Refining a nanobody against an Asgard nucleotidyltransferase domain protein

The target is a nucleotidyltransferase domain-containing protein from the Asgard group: MDVPGLPQIRQDLEWLCDLSSIQGVLLFGSYVRGEMTLQSDIDVCVIAPDAETPKEKADLLGRIWKRINADKYDVRLFEELPLHMKMNVIREHEILFCDDVPALFEYFYFYRKLWADQAHKQSLSY

The starting nanobody is: EVQLVESGGGLVQPGGSLRLSCAASGRTFDILFLGWFRQAPGKGRELVASIDTSDDITYYPDSVEGRFTISRDNAKRMVYLQMNSLRAEDTAVYYCAALVRVSYGSIDYYWGQGTQVTVSS

Structure prediction before any mutation:
């Protein structure tokens, strides 16, 4: 199996850093777990909280779509993921690009708190 | 679940023209962008034209700008690619493509089966 290493992936995706609304680019999913097959796409999560409106998010995704090698990479926008998928990214990822890692983890901490609150509300008492 | 079906590919001489057609069906309301990609042998897919469904603004990379034109007919759910001044390096399989936003904040990419365009003297 010829799965690309991190240097190749960084070279392939460095153009994402030219998009000013992107604050982080992470790998997640089977690549990070070491479970990739030849038919697997590499899961990429883009962190872009400054793309606030549906139109801004669509425009960002369109710019990515126009340049991404979709044969290799499956790109998702963190801000549009349901909370349980956000938590999958938070728990287990590899950072490809991020200028301010402490700010990223403060942002993740907000969602960890939200998850804990929802898990508490969904708990059954005996 | 968008279905895309291309037609209009073929063999053409350098300097010639072709018009590709793509019929879109299924849940077309959620499409954000429609476009044409191509894939030459041994290469990845590359965008050659796109259109934003909200405002019909088009985009072309430098390699085809001025030669290729994307258009669509919303009533017929058709997308077209007019290719003029064709060159040998335009030889590829051409794919109609759609970028669709799904209700869970994910993006789905849809592709047609492709139509071969061969530019050869």
């Amino acid at each position: 199996m010829d799965v690309p290493g991190l240097p190749q992936i960084r070279q392939d995706l460095e153009w994402l850093c030219d998009l000013s609304s992107i604050q982080g680019v992470l790998l997640f999913g089977s690549y990070v777990r070491g479970e990739m097959t030849l038919q697997s796409d590499i899961d990429v999560c883009v962190i872009a909280p400054d793309a606030e409106t549906p139109k801004e998010k669509a425009d960002l995704l369109g710019r990515i779509w126009k340049r991404i090698n979709a044969d290799k990479y499956d790109v998702r926008l963190f801000e549009e993921l349901p909370l349980h998928m956000k938590m999958n990214v938070i728990r287990e990822h590899e950072i490809l690009f991020c200028d301010d890692v402490p700010a990223l983890f403060e942002y993740f901490y907000f969602y960890r708190k939200l998850w804990a609150d929802q898990a508490h509300k969904q708990s059954l008492s005996y | 679940e968008v279905q895309l079906v291309e037609s209009g590919g073929g063999l053409v001489q350098p300097g010639g023209s072709l018009r590709l057609s793509c019929a879109a069906s299924g849940r077309t309301f959620d499409i954000l962008f429609l476009g044409w990609f191509r894939q030459a042998p041994g290469k990845g897919r590359e965008l050659v034209a796109s259109i934003d469904t909200s405002d019909d603004i088009t985009y072309y990379p430098d390699s085809v700008e001025g030669r290729f034109t994307i258009s669509r007919d919303n009533a017929k759910r058709m997308v077209y690619l007019q290719m003029n001044s064709l060159r040998a390096e335009d030889t590829a399989v051409y794919y109609c493509a759609a970028l669709v936003r799904v209700s869970y904040g994910s993006i789905d990419y849809y592709w047609g089966q492709g139509t071969q365009v061969t530019v050869s003297s």

The site is mostly helical, running from target Pro54 to Lys66, with Glu80 and the Ile68 to Asp71 loop nearby. Numbering is sequential along each chain, not an antibody scheme. Every structure and outcome here is computed, and none has been checked by experiment. Each round changes the nanobody and compares it with the parent, the best design so far.

Q: What does L34Q do in CDR1?

A: Predicted affinity falls. Binder Leu34 only grazes target Trp65, and with glutamine the complex cannot be modelled reliably. So faint a contact explains little; the leucine may instead support the nanobody's fold.

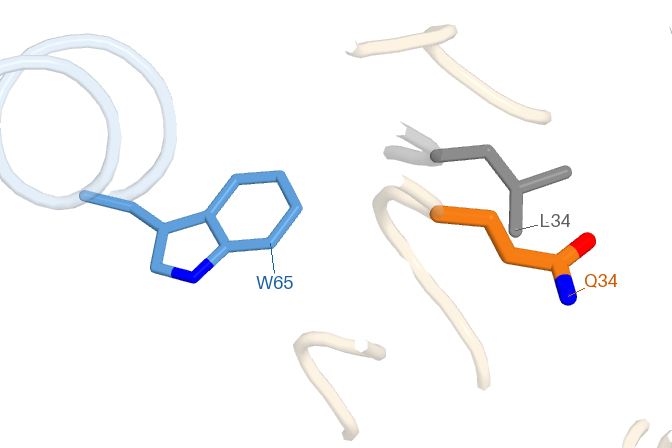
L34Q near target Trp65, with the old side chain gray, the new one orange and target residues blue. Throughout, dashed lines are the polar contacts of just the one model drawn; the text counts only contacts that most of the models share.

Q: How about L32Y and F33Y together in CDR1?

A: This is a better predicted binder and becomes the parent. Binder Leu32 has no lasting contact, whereas Tyr32 lies against target Pro54, Lys55 and Ala58. Binder Tyr33 keeps the phenylalanine's contacts with target Ala58 and Trp65 and adds a hydrogen bond to Asp59. Framework Gln39 also gains a hydrogen bond to target Asp71. Either tyrosine, or both, could be responsible.

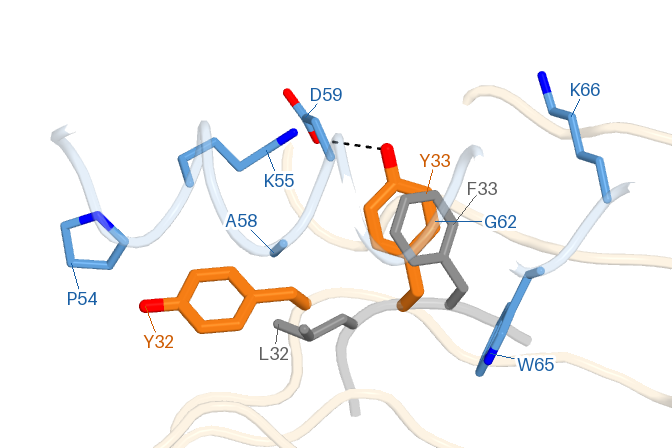
L32Y and F33Y beside target Pro54, Lys55, Ala58, Asp59 and Trp65.

Q: What happens with I107V in CDR3?

A: It is expected to reduce affinity. Binder Ile107 touches target Pro54, Lys57, Ala58 and Leu61. Valine keeps Leu61 and the backbone hydrogen bond to target Glu80 but loses the others, probably because it is a carbon shorter.

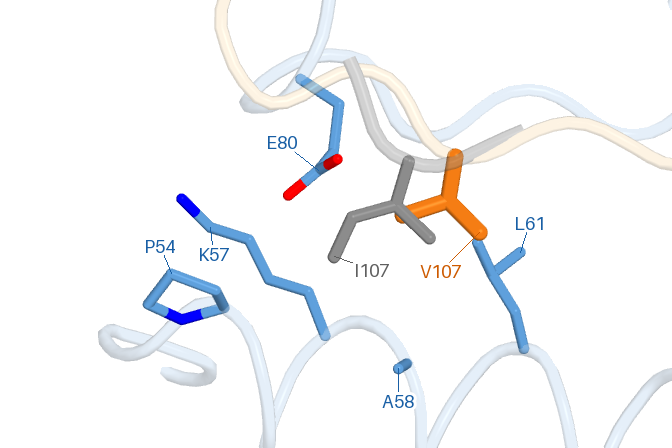
I107V among target Pro54, Lys57, Ala58, Leu61 and Glu80.

Q: And Y32H in CDR1?

A: The predicted loss is large. Binder Tyr32 covers target Pro54, Lys55 and Ala58, while the histidine variant has no dependable placement. A smaller, more polar ring may suit that largely nonpolar surface poorly.

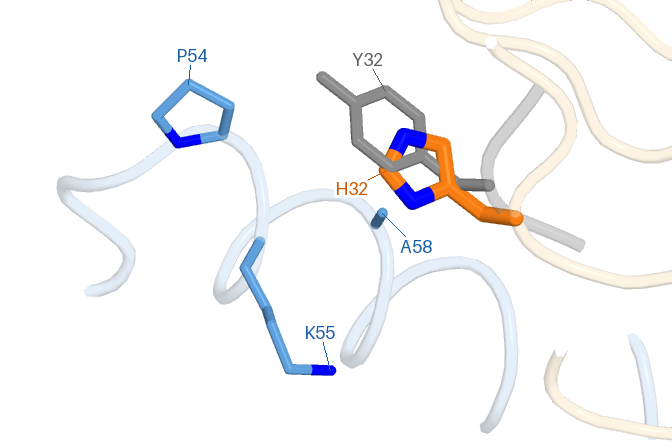
Y32H beside target Pro54, Lys55 and Ala58.

Q: How does S106R fare in CDR3?

A: It is a poorer predicted binder. Binder Ser106 rests against target Glu80, but arginine ends up near target Arg76, where like charges presumably repel. Both CDR1 tyrosines also lose some contact.

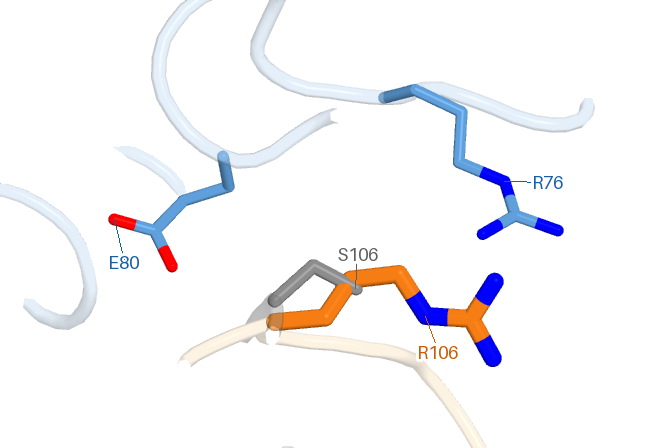
S106R near target Arg76 and Glu80.

Q: What follows from pairing L99S and I107T in CDR3?

A: Predicted affinity falls sharply, and the model finds no convincing complex. In the parent, binder Leu99 meets target Leu61 and Trp65, and binder Ile107 also meets Leu61. Smaller polar residues probably leave this greasy patch poorly covered, though their separate effects are unknown.

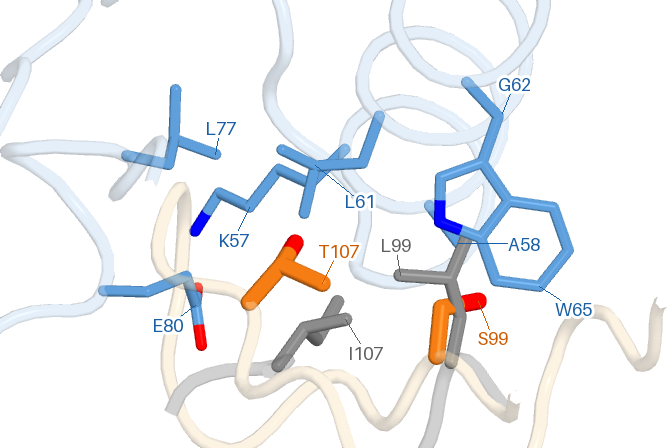
L99S and I107T, overlaid on the parent's pose, near target Ala58, Leu61, Trp65 and Glu80.

Q: What if Y33F restores the original CDR1 phenylalanine?

A: A large predicted loss follows, with no reliable binding arrangement. The change removes only the hydroxyl that binder Tyr33 offers to target Asp59. That suggests the hydrogen bond matters, at least with Tyr32 alongside.

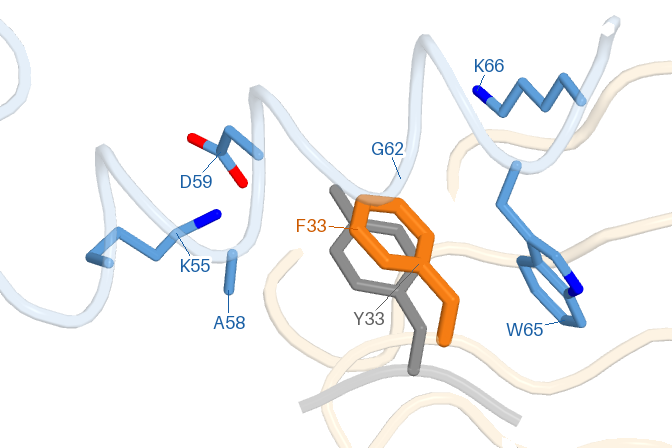
Y33F near target Ala58, Asp59, Gly62 and Trp65.

Q: What does D108S do in CDR3?

A: Predicted affinity is about the same, so the parent stays. Binder Asp108 forms a salt bridge with target Arg76 but also sits near the like-charged target Asp74. Serine engages neither, so lost attraction and relieved repulsion may cancel.

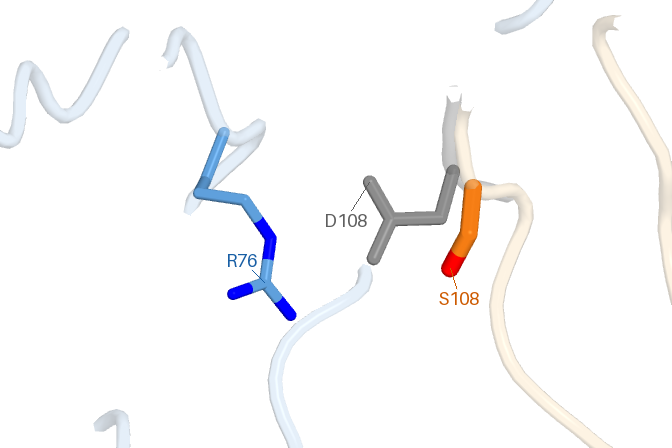
D108S near target Arg76.

Q: How do A97I and I107G work together in CDR3?

A: They give a much poorer predicted binder that cannot be placed with confidence. Binder Ala97 touches target Trp65, where isoleucine may be too bulky, while glycine strips away the side chain that meets target Leu61 and its neighbours. Either could be the cause.

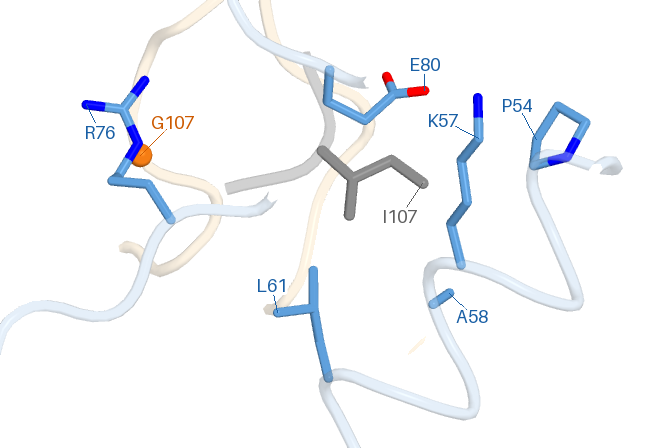
I107G, overlaid on the parent's pose, near target Pro54, Lys57, Ala58, Leu61 and Glu80.

Q: What comes of Y109Q in CDR3?

A: Predicted affinity rises substantially, making this the new parent. Binder Tyr109 leans on target Leu61 and Trp65 and hydrogen bonds to the Leu61 backbone. Glutamine stays against Trp65 and hydrogen bonds to it instead, while framework Phe37 gains contact with target Ala70. The slimmer, flexible amide may let the nanobody settle more closely.

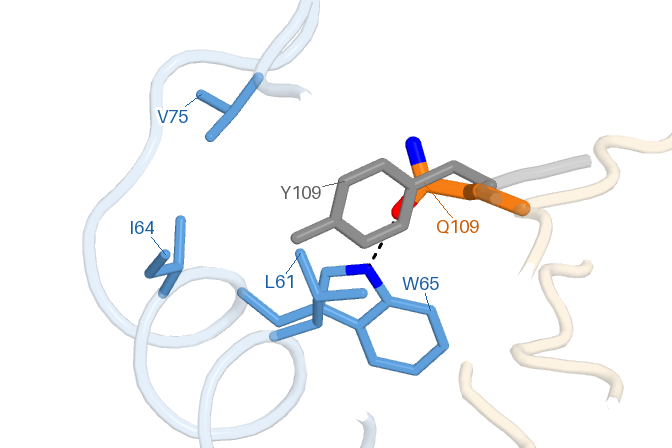
Y109Q among target Leu61, Ile64, Trp65 and Val75.

Q: What about S50W in CDR2?

A: It is expected to reduce affinity greatly, and no trustworthy complex emerges. Binder Ser50 already touches target Trp65, so there is probably no room for a bulky indole.

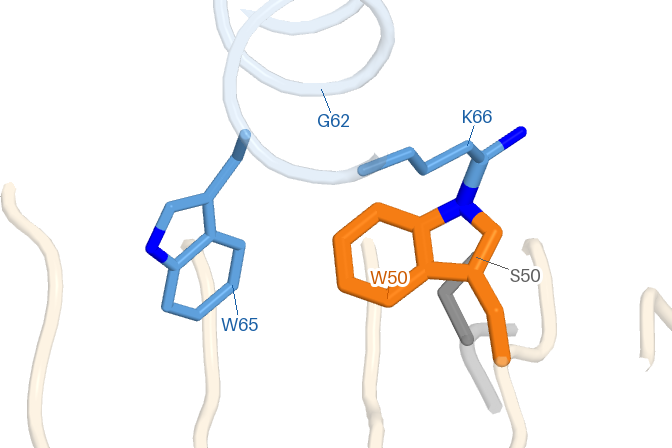
S50W near target Gly62, Trp65 and Lys66.

Q: What happens when Y32L in CDR1 joins G105Y in CDR3?

A: The result is a far poorer predicted binder. Binder Leu32 keeps target Pro54 and Ala58 but loses Lys55. Binder Gly105 only brushes target Pro54 and Glu80, and its replacement makes a backbone hydrogen bond to target Lys57. These modest shifts explain neither the size of the drop nor which change causes it.

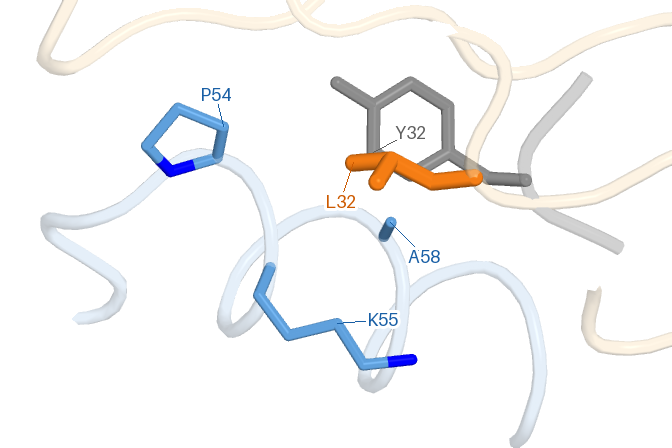
Y32L beside target Pro54, Lys55 and Ala58.

Q: How does Y59S fare in CDR2?

A: Predicted affinity drops steeply. Binder Tyr59 lies along target Lys66, which serine hardly reaches. Binder Phe37 and Arg45 also lose contacts with target Ala70, and binder Ser50 leaves target Trp65, suggesting that the ring steadies this whole side of the interface.

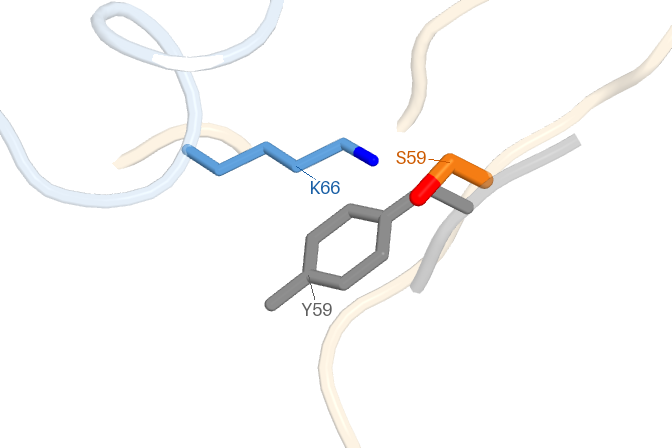
Y59S beside target Lys66.

Q: What does L99I do in CDR3?

A: It brings a predicted gain and is carried forward. Binder Ile99 keeps the leucine's contacts with target Leu61 and Trp65 and adds Ala58, so branching nearer the backbone seems to fit this helix better. Binder Ser54 also gains a hydrogen bond to target Lys55, and binder Gln109 takes over from Ile107 against target Leu61.

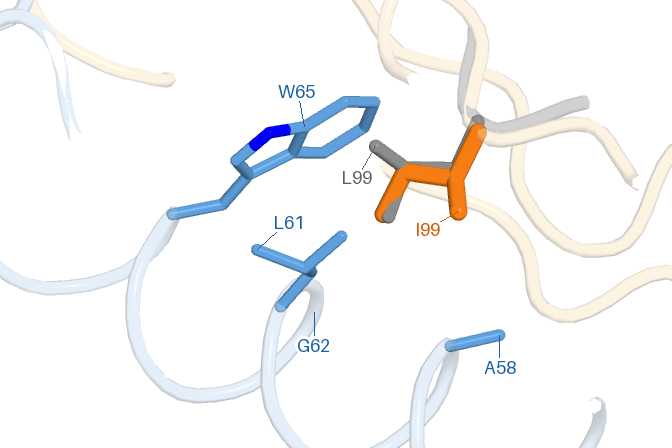
L99I among target Ala58, Leu61, Gly62 and Trp65.

Q: What about L34Y with G35A in CDR1?

A: Predicted affinity falls. Binder Tyr34 loses the leucine's faint touch on target Trp65, while Ala35 presses on a ring that glycine only skims. Binder Gln109 and Trp111 gain contact with it, but Tyr33 and Ser50 lose theirs. Added bulk may shift the fit, though neither change is tested alone.

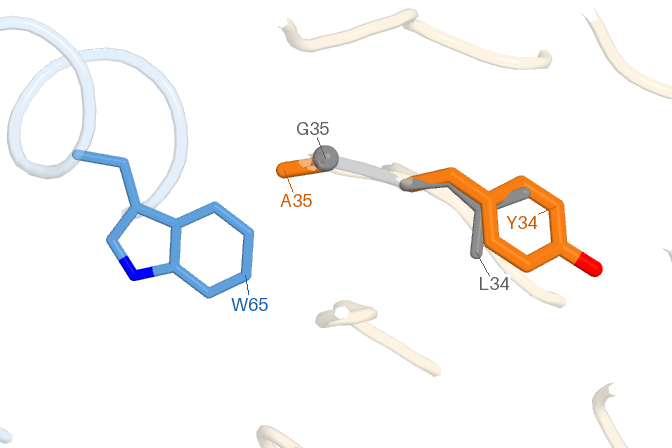
L34Y and G35A near target Trp65.

Q: And I107L in CDR3?

A: Predicted affinity is essentially unchanged, and the parent stays. Leucine keeps the isoleucine's contacts with target Lys57 and Glu80, including the backbone hydrogen bond, and trades target Pro54 for Ala58. Equal size and similar greasiness seem sufficient here.

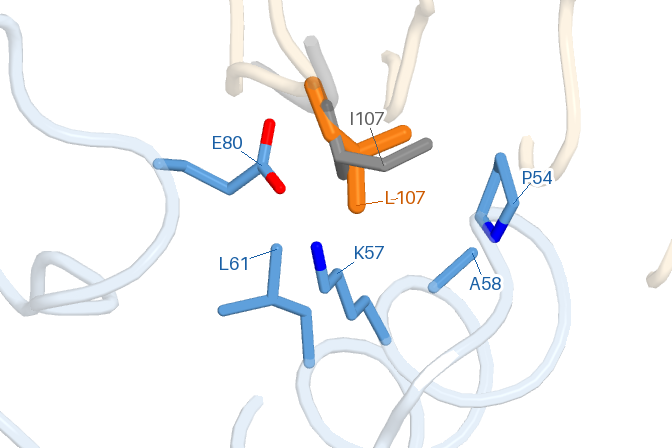
I107L among target Pro54, Lys57, Ala58, Leu61 and Glu80.

The best design carries L32Y, F33Y, L99I and Y109Q, and is a far better predicted binder than the start, with a confidently modelled interface: EVQLVESGGGLVQPGGSLRLSCAASGRTFDIYYLGWFRQAPGKGRELVASIDTSDDITYYPDSVEGRFTISRDNAKRMVYLQMNSLRAEDTAVYYCAAIVRVSYGSIDQYWGQGTQVTVSS

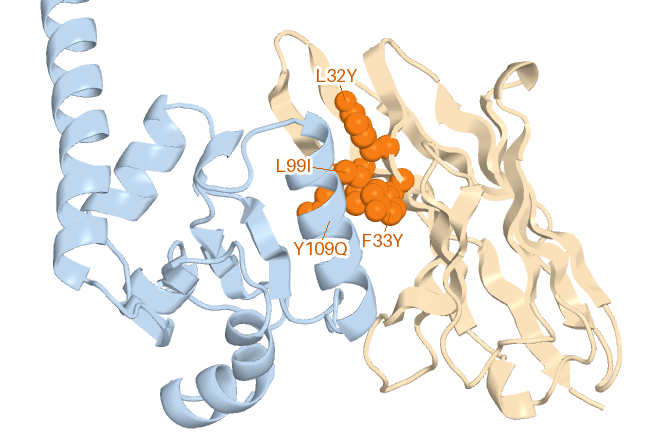
The whole final complex, with the target pale blue, the binder pale orange and side chains that differ from the start as orange spheres.

The predictions favor a close, mostly nonpolar fit around target Ala58, Leu61 and Trp65, edged with hydrogen bonds. On the binder, that means tyrosine at 32 to cover target Pro54 and Lys55, at 33 to bond with target Asp59, and at 59 to lie along target Lys66. Binder position 99 prefers isoleucine, 107 takes isoleucine or leucine, and 109 prefers glutamine bonding to target Trp65. Framework Phe37, Gln39 and Arg45 hold the target loop around Ala70 and Asp71, while the charge at binder 108 appears dispensable.

The predictions argue against shortening binder 59 or 107, removing the hydroxyl at 33, replacing Leu34 with glutamine, or putting arginine at 106 near target Arg76. They also favor keeping binder 50 small beside target Trp65, and perhaps 35 and 97 too, although those are only tested alongside other changes.